Substitutions in a minibinder against TusD

The binder covers a largely hydrophobic surface of the bacterial sulfur relay protein TusD, where a helix rich in leucine, alanine and valine lies beside strands bordered by polar and charged side chains. All structures and outcomes here come from computer prediction, with nothing measured in an assay.

Target sequence: MTRFALLLTSSTFSSQSLASVLVFANAVISSGHSIDHIFLYQDAVYSVAANIDLPADEPDLAANLVQFCQQHQIDLLFCVTAAEKRGIISADQPAKAGFTAAGLAEFAVRQASIDKLVQF

Starting binder, 64 residues: VELRLRLESARIMRRMLEEEFGSNITVSLRPERDENGRPVATLSFTIRNARRPRAMEVVESVQN

This is the structural model for those sequences.
Amino acid sequence: MTRFALLLTSSTFSSQSLASVLVFANAVISSGHSIDHIFLYQDAVYSVAANIDLPADEPDLAANLVQFCQQHQIDLLFCVTAAEKRGIISADQPAKAGFTAAGLAEFAVRQASIDKLVQF
Amino acid sequence: VELRLRLESARIMRRMLEEEFGSNITVSLRPERDENGRPVATLSFTIRNARRPRAMEVVESVQN
């Protein structure tokens, strides 16, 4: 069993980026491995924005990611500083439910507890 | 903070830390081999002027 961490840095408004993450994450679990955490950094933090209006016929991939992480007890983290710098969160504008704020130093420390880091 | 990581992970983390904190971080990376000959590194960093200015502040904030 290999313990994975996933690092997302690309904008999640691209359907290919989040869809690719979900396909990979499902394959990891199906292969008998584990995912310790997923960390959103740089433009990927836009996924945590609570006020995004999706067309009714468009899948909510961020909600799918949250549900997947809850189902498999995966810590779904985002860089709080990256989100604040982008204006996505503030004292009056919290992140979407299911995402946990974290710092980059926490992410660095967690790398000592996992076997493989995969970057998207 | 001092971490022993796979070399590839340490390089990614150094780049991310330098990009995030700029002149407010001191970071070093020392490549090594583990007992099985695998490439590892000691990644050391100190963040200044974060939420708290002490080197251990970030670890304490994370360890809720």

At the start, the binder's first helix lays Ile12, Met13, Met16 and Leu17 across target Leu7, Tyr41, Leu104, Phe107, Ala108, Gln111 and Leu117. Binder Glu19 and Glu20 hydrogen bond to target Gln42 and Tyr41, respectively. From the binder's strands, Leu3, Leu5 and Phe45 cover the target helix between Ala105 and Ala112. Each design is made from the current lead, initially this binder, and compared with it. All substitutions are in the binder.

1. Arginine 6 to lysine, leucine 17 to lysine and phenylalanine 45 to aspartate are together predicted to bind worse. Leu17 and Phe45 normally rest on target Leu104, Ala105 and Ala108, so charges now face a nonpolar patch. Burying them is probably costly, but the variant has no reliable placement in which to check.

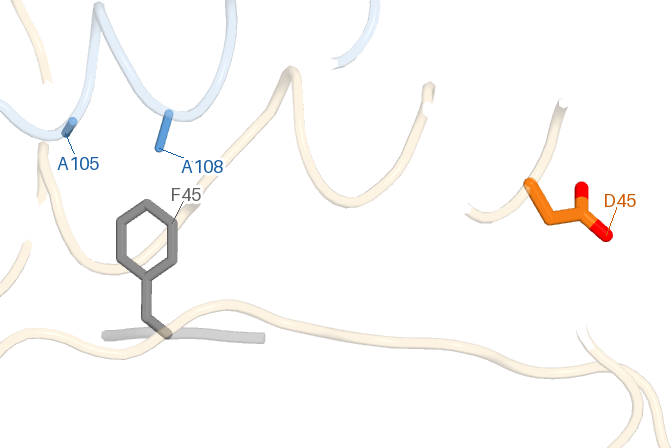
Phenylalanine 45 to aspartate, overlaid on the earlier pose near target Ala105 and Ala108, with the old side chain gray, the new one orange and target residues blue. Each close-up shows one of several predicted models, with close polar atoms joined by dashes; only those that persist from model to model count as bonds in the text.

2. Serine 9 to arginine, arginine 15 to phenylalanine and leucine 17 to proline are expected to hurt. All lie in the first helix, where Ser9 and Arg15 only graze target Leu117 and Gln119. No dependable complex emerges. Proline lacks the amide hydrogen a helix needs, so it may distort the backbone as well as uncover target Leu104.

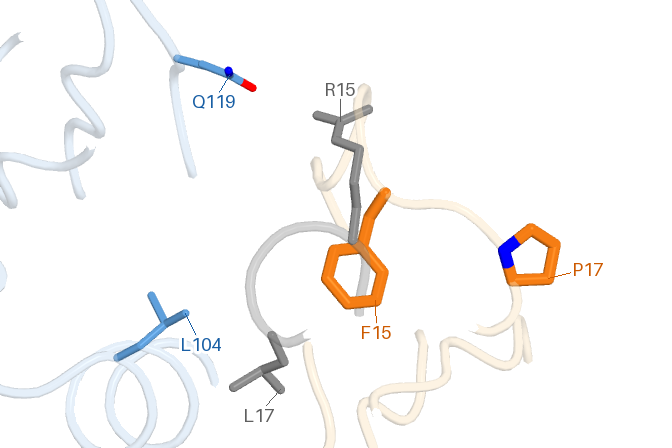
Arginine 15 to phenylalanine and leucine 17 to proline, overlaid on the earlier pose with target Leu104 and Gln119.

3. With serine 9 to asparagine, methionine 13 to isoleucine and arginine 51 to leucine, the design is predicted to bind better and becomes the current lead. Asn9 hydrogen bonds to the backbone of target Asp115 and Leu117, plausibly because its amide reaches farther than serine's hydroxyl. Ile13 keeps methionine's contacts with target Phe107, Ala108 and Gln111 and adds Leu117. The binder shifts, its Glu8 forming a salt bridge with target Lys116 while its Leu5 leaves target Ala112. Loop position 51 has no stable contact either way, so the helix substitutions are the likelier contributors.

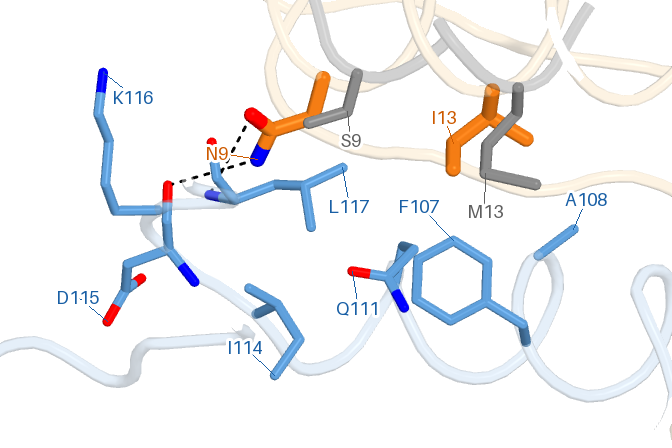
Methionine 13 to isoleucine and serine 9 to asparagine, with target Phe107, Ala108, Gln111, Asp115 and Leu117.

4. Changing isoleucine 12 to serine, leucine 17 to tyrosine and phenylalanine 21 to leucine is expected to hurt badly. In the current lead, Ile12 covers target Leu117, while Leu17 and, marginally, Phe21 meet target Leu104. The variant cannot be placed with confidence. Serine removes hydrophobic surface and tyrosine may bury a hydroxyl, and either could contribute.

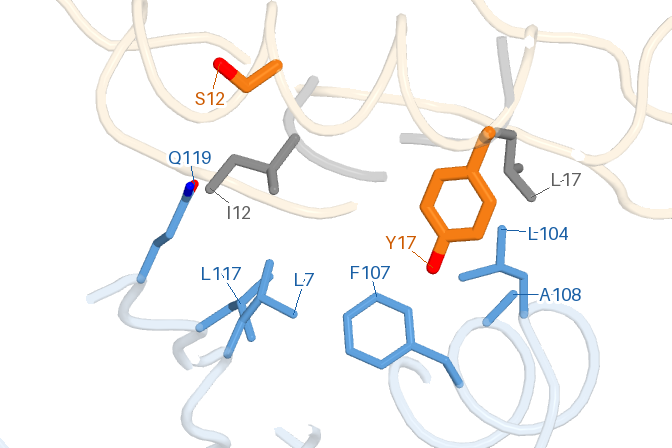
Leucine 17 to tyrosine and isoleucine 12 to serine, with target Leu104, Phe107, Ala108 and Leu117.

5. The design with arginine 6 to proline, isoleucine 13 to serine and methionine 16 to alanine is predicted to bind far worse. Its position on the target is uncertain. Small side chains probably cannot replace Ile13 against the target helix, or Met16 among target Leu7, Tyr41, Leu104 and Phe107. Arg6 only brushes target Ile114 and Asp115, but proline could disrupt the binder's first strand.

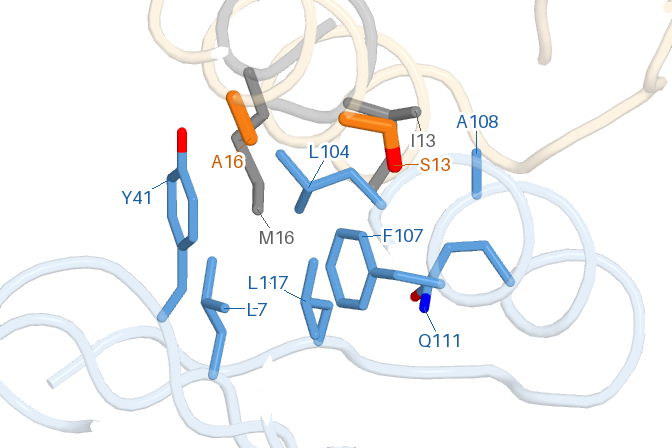
Isoleucine 13 to serine and methionine 16 to alanine, with target Leu7, Tyr41, Phe107 and Gln111.

6. Arginine 54 to glutamine leaves predicted binding about the same, and is not kept. This second-helix arginine skims target Val80 and Ala105, and glutamine makes no lasting contact, so those light touches appear to matter little.

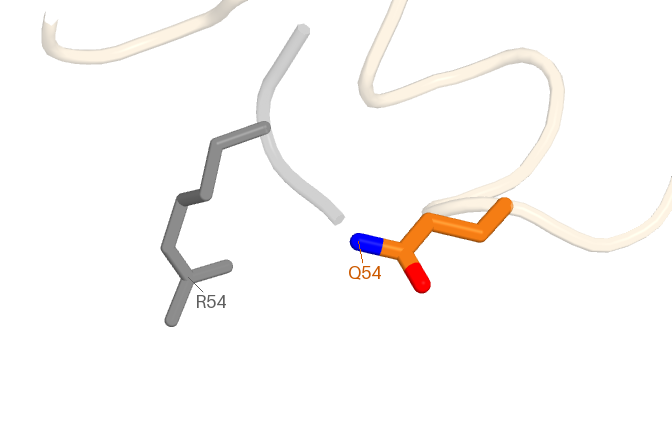
Arginine 54 to glutamine, with the old binder overlaid on the new pose and no target residue close enough to draw.

7. Leucine 3 to phenylalanine, asparagine 9 to tyrosine and valine 62 to threonine are expected to hurt a great deal. In the current lead, Leu3 lies against target Ala108 and Val109, and Val62 against target Arg110. No trustworthy pose is found for the variant. Tyrosine seems unlikely to reproduce Asn9's hydrogen bonds to the target backbone, though the other substitutions may share the blame.

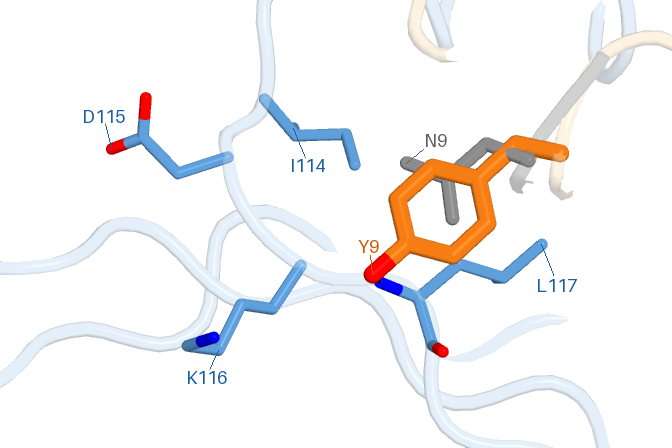
Asparagine 9 to tyrosine, with target Ile114, Asp115, Lys116 and Leu117.

8. Combining methionine 16 to isoleucine, glutamate 20 to aspartate and arginine 54 to serine gives a design predicted to bind worse. Ile16 retains target Leu104 but loses Leu7, Tyr41 and Phe107, suggesting that a side chain branched next to the backbone fits this pocket poorly. Asp20 still hydrogen bonds to target Tyr41 but lacks glutamate's salt bridge to Lys85. Ser54 makes no regular contact, and binder Leu5 regains target Ala112 without making up the loss.

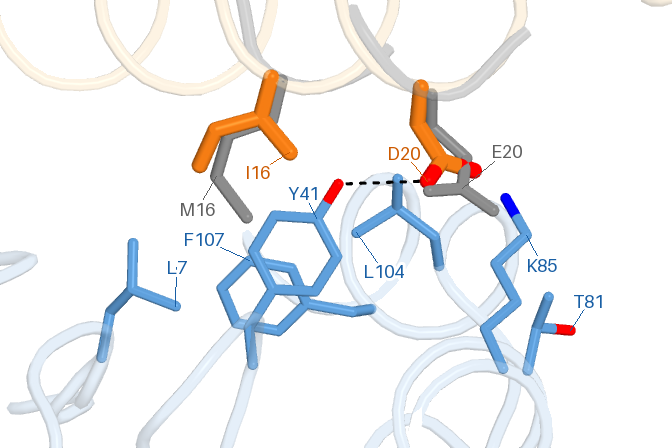
Methionine 16 to isoleucine and glutamate 20 to aspartate, with target Leu7, Tyr41, Lys85, Leu104 and Phe107.

9. With methionine 16 to serine, leucine 17 to phenylalanine and proline 53 to asparagine, the binder is predicted to bind far worse. It has no convincing docked position. Serine would presumably leave the pocket by target Leu7 and Phe107 unfilled, but this design cannot separate that from the changes at Leu17, over target Leu104, or at Pro53, off the interface.

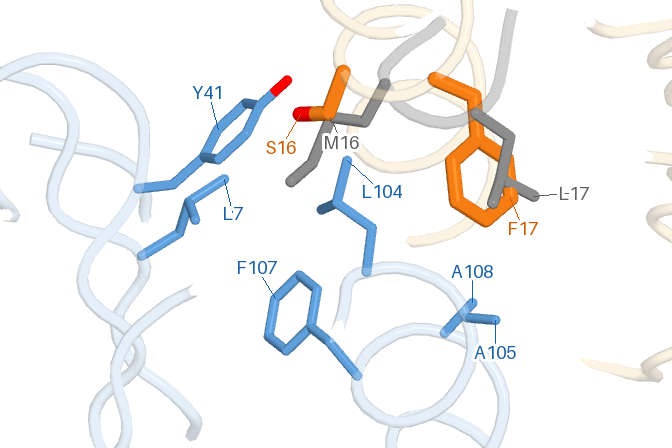
Methionine 16 to serine and leucine 17 to phenylalanine, with target Leu7, Tyr41, Leu104, Phe107 and Ala108.

10. Isoleucine 13 to methionine, arginine 54 to glutamate and valine 59 to isoleucine are expected to hurt. Restoring methionine loses position 13's contact with target Leu117, and the binder moves, returning its Leu5 to target Ala112. Glu54 has no stable partner and Ile59 just grazes target Ala105. This supports isoleucine at position 13, without isolating its effect.

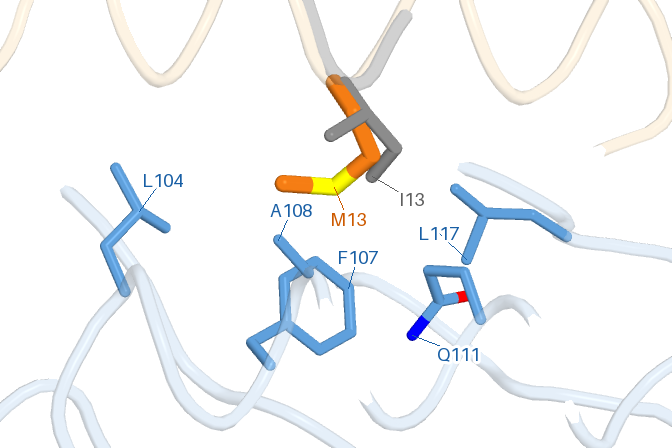
Isoleucine 13 to methionine, with target Phe107, Ala108, Gln111 and Leu117.

11. A design carrying arginine 4 to valine, phenylalanine 45 to tryptophan and arginine 54 to valine is predicted to bind worse. Both valines give up only faint contacts. Trp45, on the third strand, adds target Val109 to the existing contact with Ala108, but the binder shifts and its Glu8 loses the salt bridge to target Lys116. The larger ring may gain local contact at the expense of the overall fit.

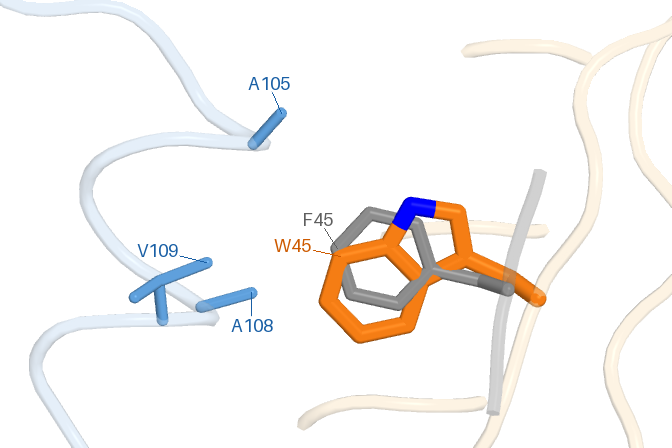
Phenylalanine 45 to tryptophan, with target Ala105, Ala108 and Val109.

12. Leucine 5 to phenylalanine, glutamate 8 to arginine and leucine 17 to alanine are expected to hurt severely. The modelled complex is too uncertain to read, so only the old contacts offer clues. Arg8 would put a positive charge by target Lys116, Ala17 would cover less of target Leu104, and Phe5 might crowd target Gln111.

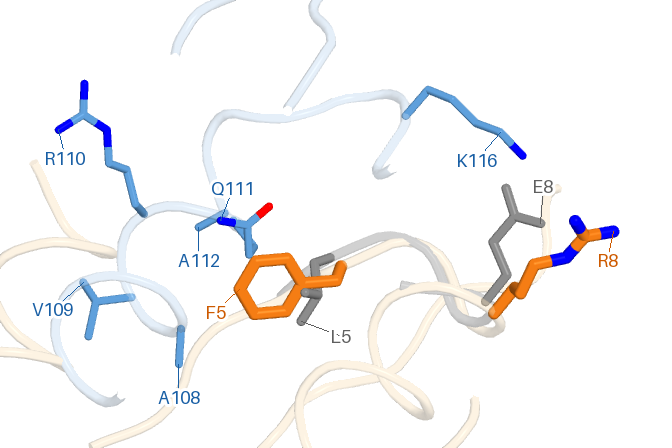
Glutamate 8 to arginine and leucine 5 to phenylalanine, overlaid on the earlier pose with target Gln111, Ala112 and Lys116.

13. Proline 53 to tyrosine is expected to make little difference, so the current lead stays. Neither side chain engages the target from this second-helix site. Binder Asn9 loses its packing against target Leu117, apparently at little cost.

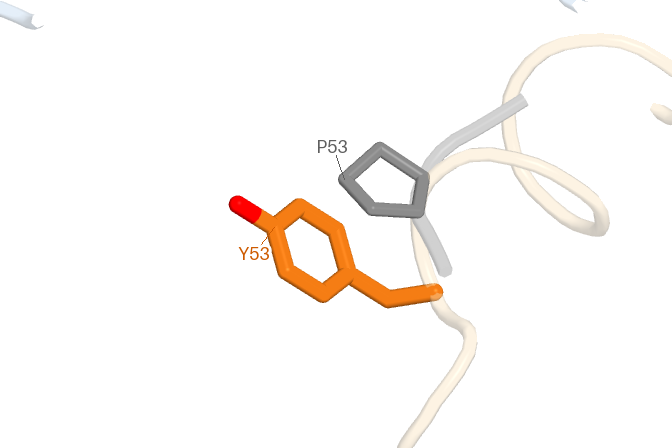
Proline 53 to tyrosine, with no target residue near enough to show.

14. Leucine 17 to phenylalanine, alone, is expected to help, and this design becomes the current lead. The ring keeps leucine's contact with target Leu104 and extends to Ala108, whose small side chain probably leaves room for it. The binder resettles, bringing its Leu5 onto target Ala112 and its Val62 onto target Ala105. The same substitution appears in design 9, so the loss there likely comes from its companions, most plausibly Ser16.

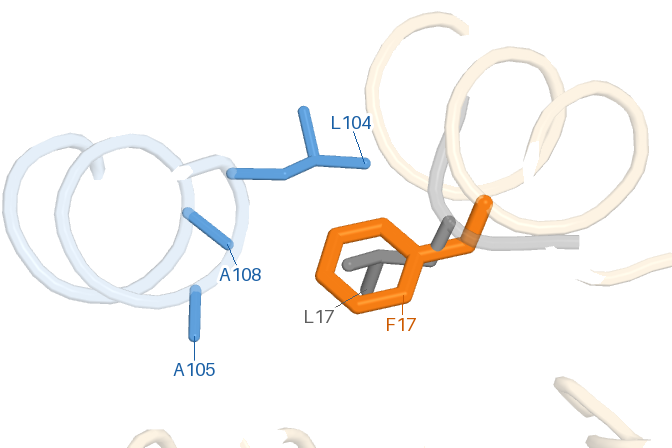
Leucine 17 to phenylalanine, with target Leu104, Ala105 and Ala108.

15. After asparagine 9 to aspartate, arginine 15 to glutamine and glutamate 20 to valine, the design is predicted to bind worse. Asp9 still touches target Leu117 but loses the backbone hydrogen bonds, consistent with its lack of a side-chain donor. Gln15 drops a faint contact with target Gln119. Val20 trades the hydrogen bond to target Tyr41 for packing against Tyr41 and Thr81 and a backbone hydrogen bond with Lys85. Binder Ile12 leaves target Leu117, and binder Arg6 swaps a salt bridge to target Asp115 for hydrogen bonds to the backbone of Gln111 and Ile114. The new contacts apparently do not repay the losses.

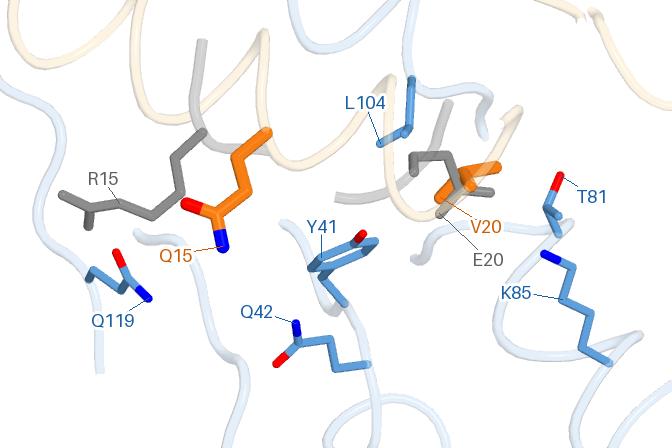
Glutamate 20 to valine and arginine 15 to glutamine, with target Tyr41, Thr81, Lys85, Leu104 and Gln119.

16. Leucine 3 to methionine, glutamate 8 to phenylalanine and phenylalanine 17 to glutamate yield a design predicted to bind far worse. No reliable arrangement is found. Likely causes are a carboxylate facing nonpolar target Leu104 and Ala108, and removal of the salt bridge to target Lys116. How Met3 would fit leucine's place on target Ala108 and Val109 is unclear.

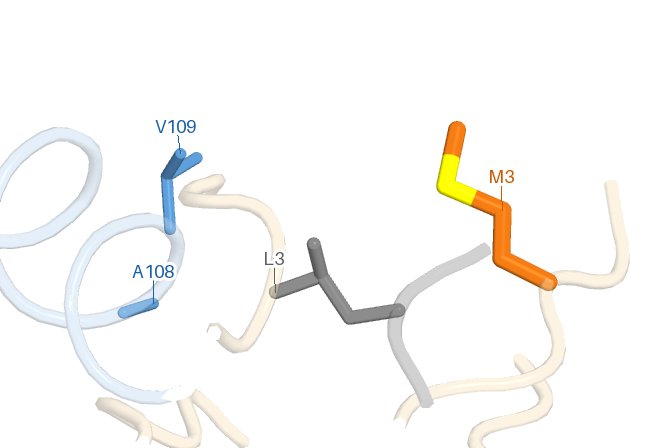
Leucine 3 to methionine, overlaid on the earlier pose with target Ala108 and Val109.

17. Methionine 16 to leucine, glutamate 20 to arginine and valine 62 to leucine are together expected to help, and all are kept. Leu16 holds target Leu7, Tyr41 and Phe107 and adds Leu104, which methionine no longer touches in design 14. Leu62 stays on target Ala105, and binder Glu19 gains a hydrogen bond to target Gln42. Arg20 remains against target Leu104, but loses the hydrogen bond to Tyr41 and sits near the like charge of Lys85. Its contacts do not explain the gain, which may come from better filling at position 16.

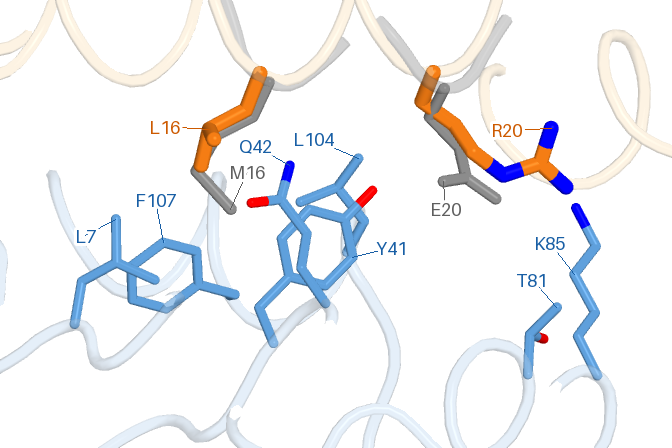
Methionine 16 to leucine and glutamate 20 to arginine, with target Leu7, Tyr41, Lys85, Leu104 and Phe107.

Design 17 is the best overall, and also carries the substitutions from designs 3 and 14. It is predicted to bind far better than the starting binder, with a confidently modelled interface.

Final sequence: VELRLRLENARIIRRLFEERFGSNITVSLRPERDENGRPVATLSFTIRNALRPRAMEVVESLQN

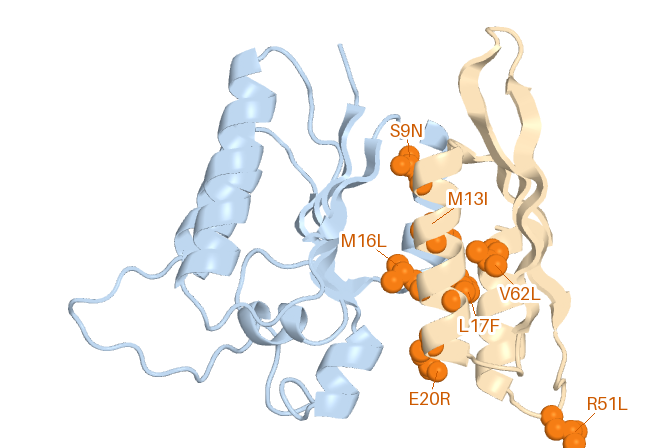
The whole final complex, with the target pale blue, the binder pale orange and side chains that differ from the start as orange spheres.

For this surface of TusD, the predictions favor a hydrophobic helix face: isoleucines at binder positions 12 and 13 against target Leu117 and the neighboring helix, leucine at 16 in the pocket of target Leu7, Tyr41, Leu104 and Phe107, and phenylalanine at 17 across target Leu104 and Ala108. Only that phenylalanine's benefit is shown in isolation. Binder Leu3, Leu5 and Leu62 extend the nonpolar cover along the target helix.

Around that core, they favor asparagine at binder position 9 to hydrogen bond with the target backbone. In the final model, binder Arg6, Arg15 and Glu19 add polar contacts with target Asp115, Gln119 and Gln42, respectively, while the single changes at binder positions 53 and 54 matter little. Judging from combined substitutions, the predictions argue against small or polar residues in the core, isoleucine at 16, charge or proline at 17, aspartate or bulky residues at 9, and replacing Glu8 or Phe45.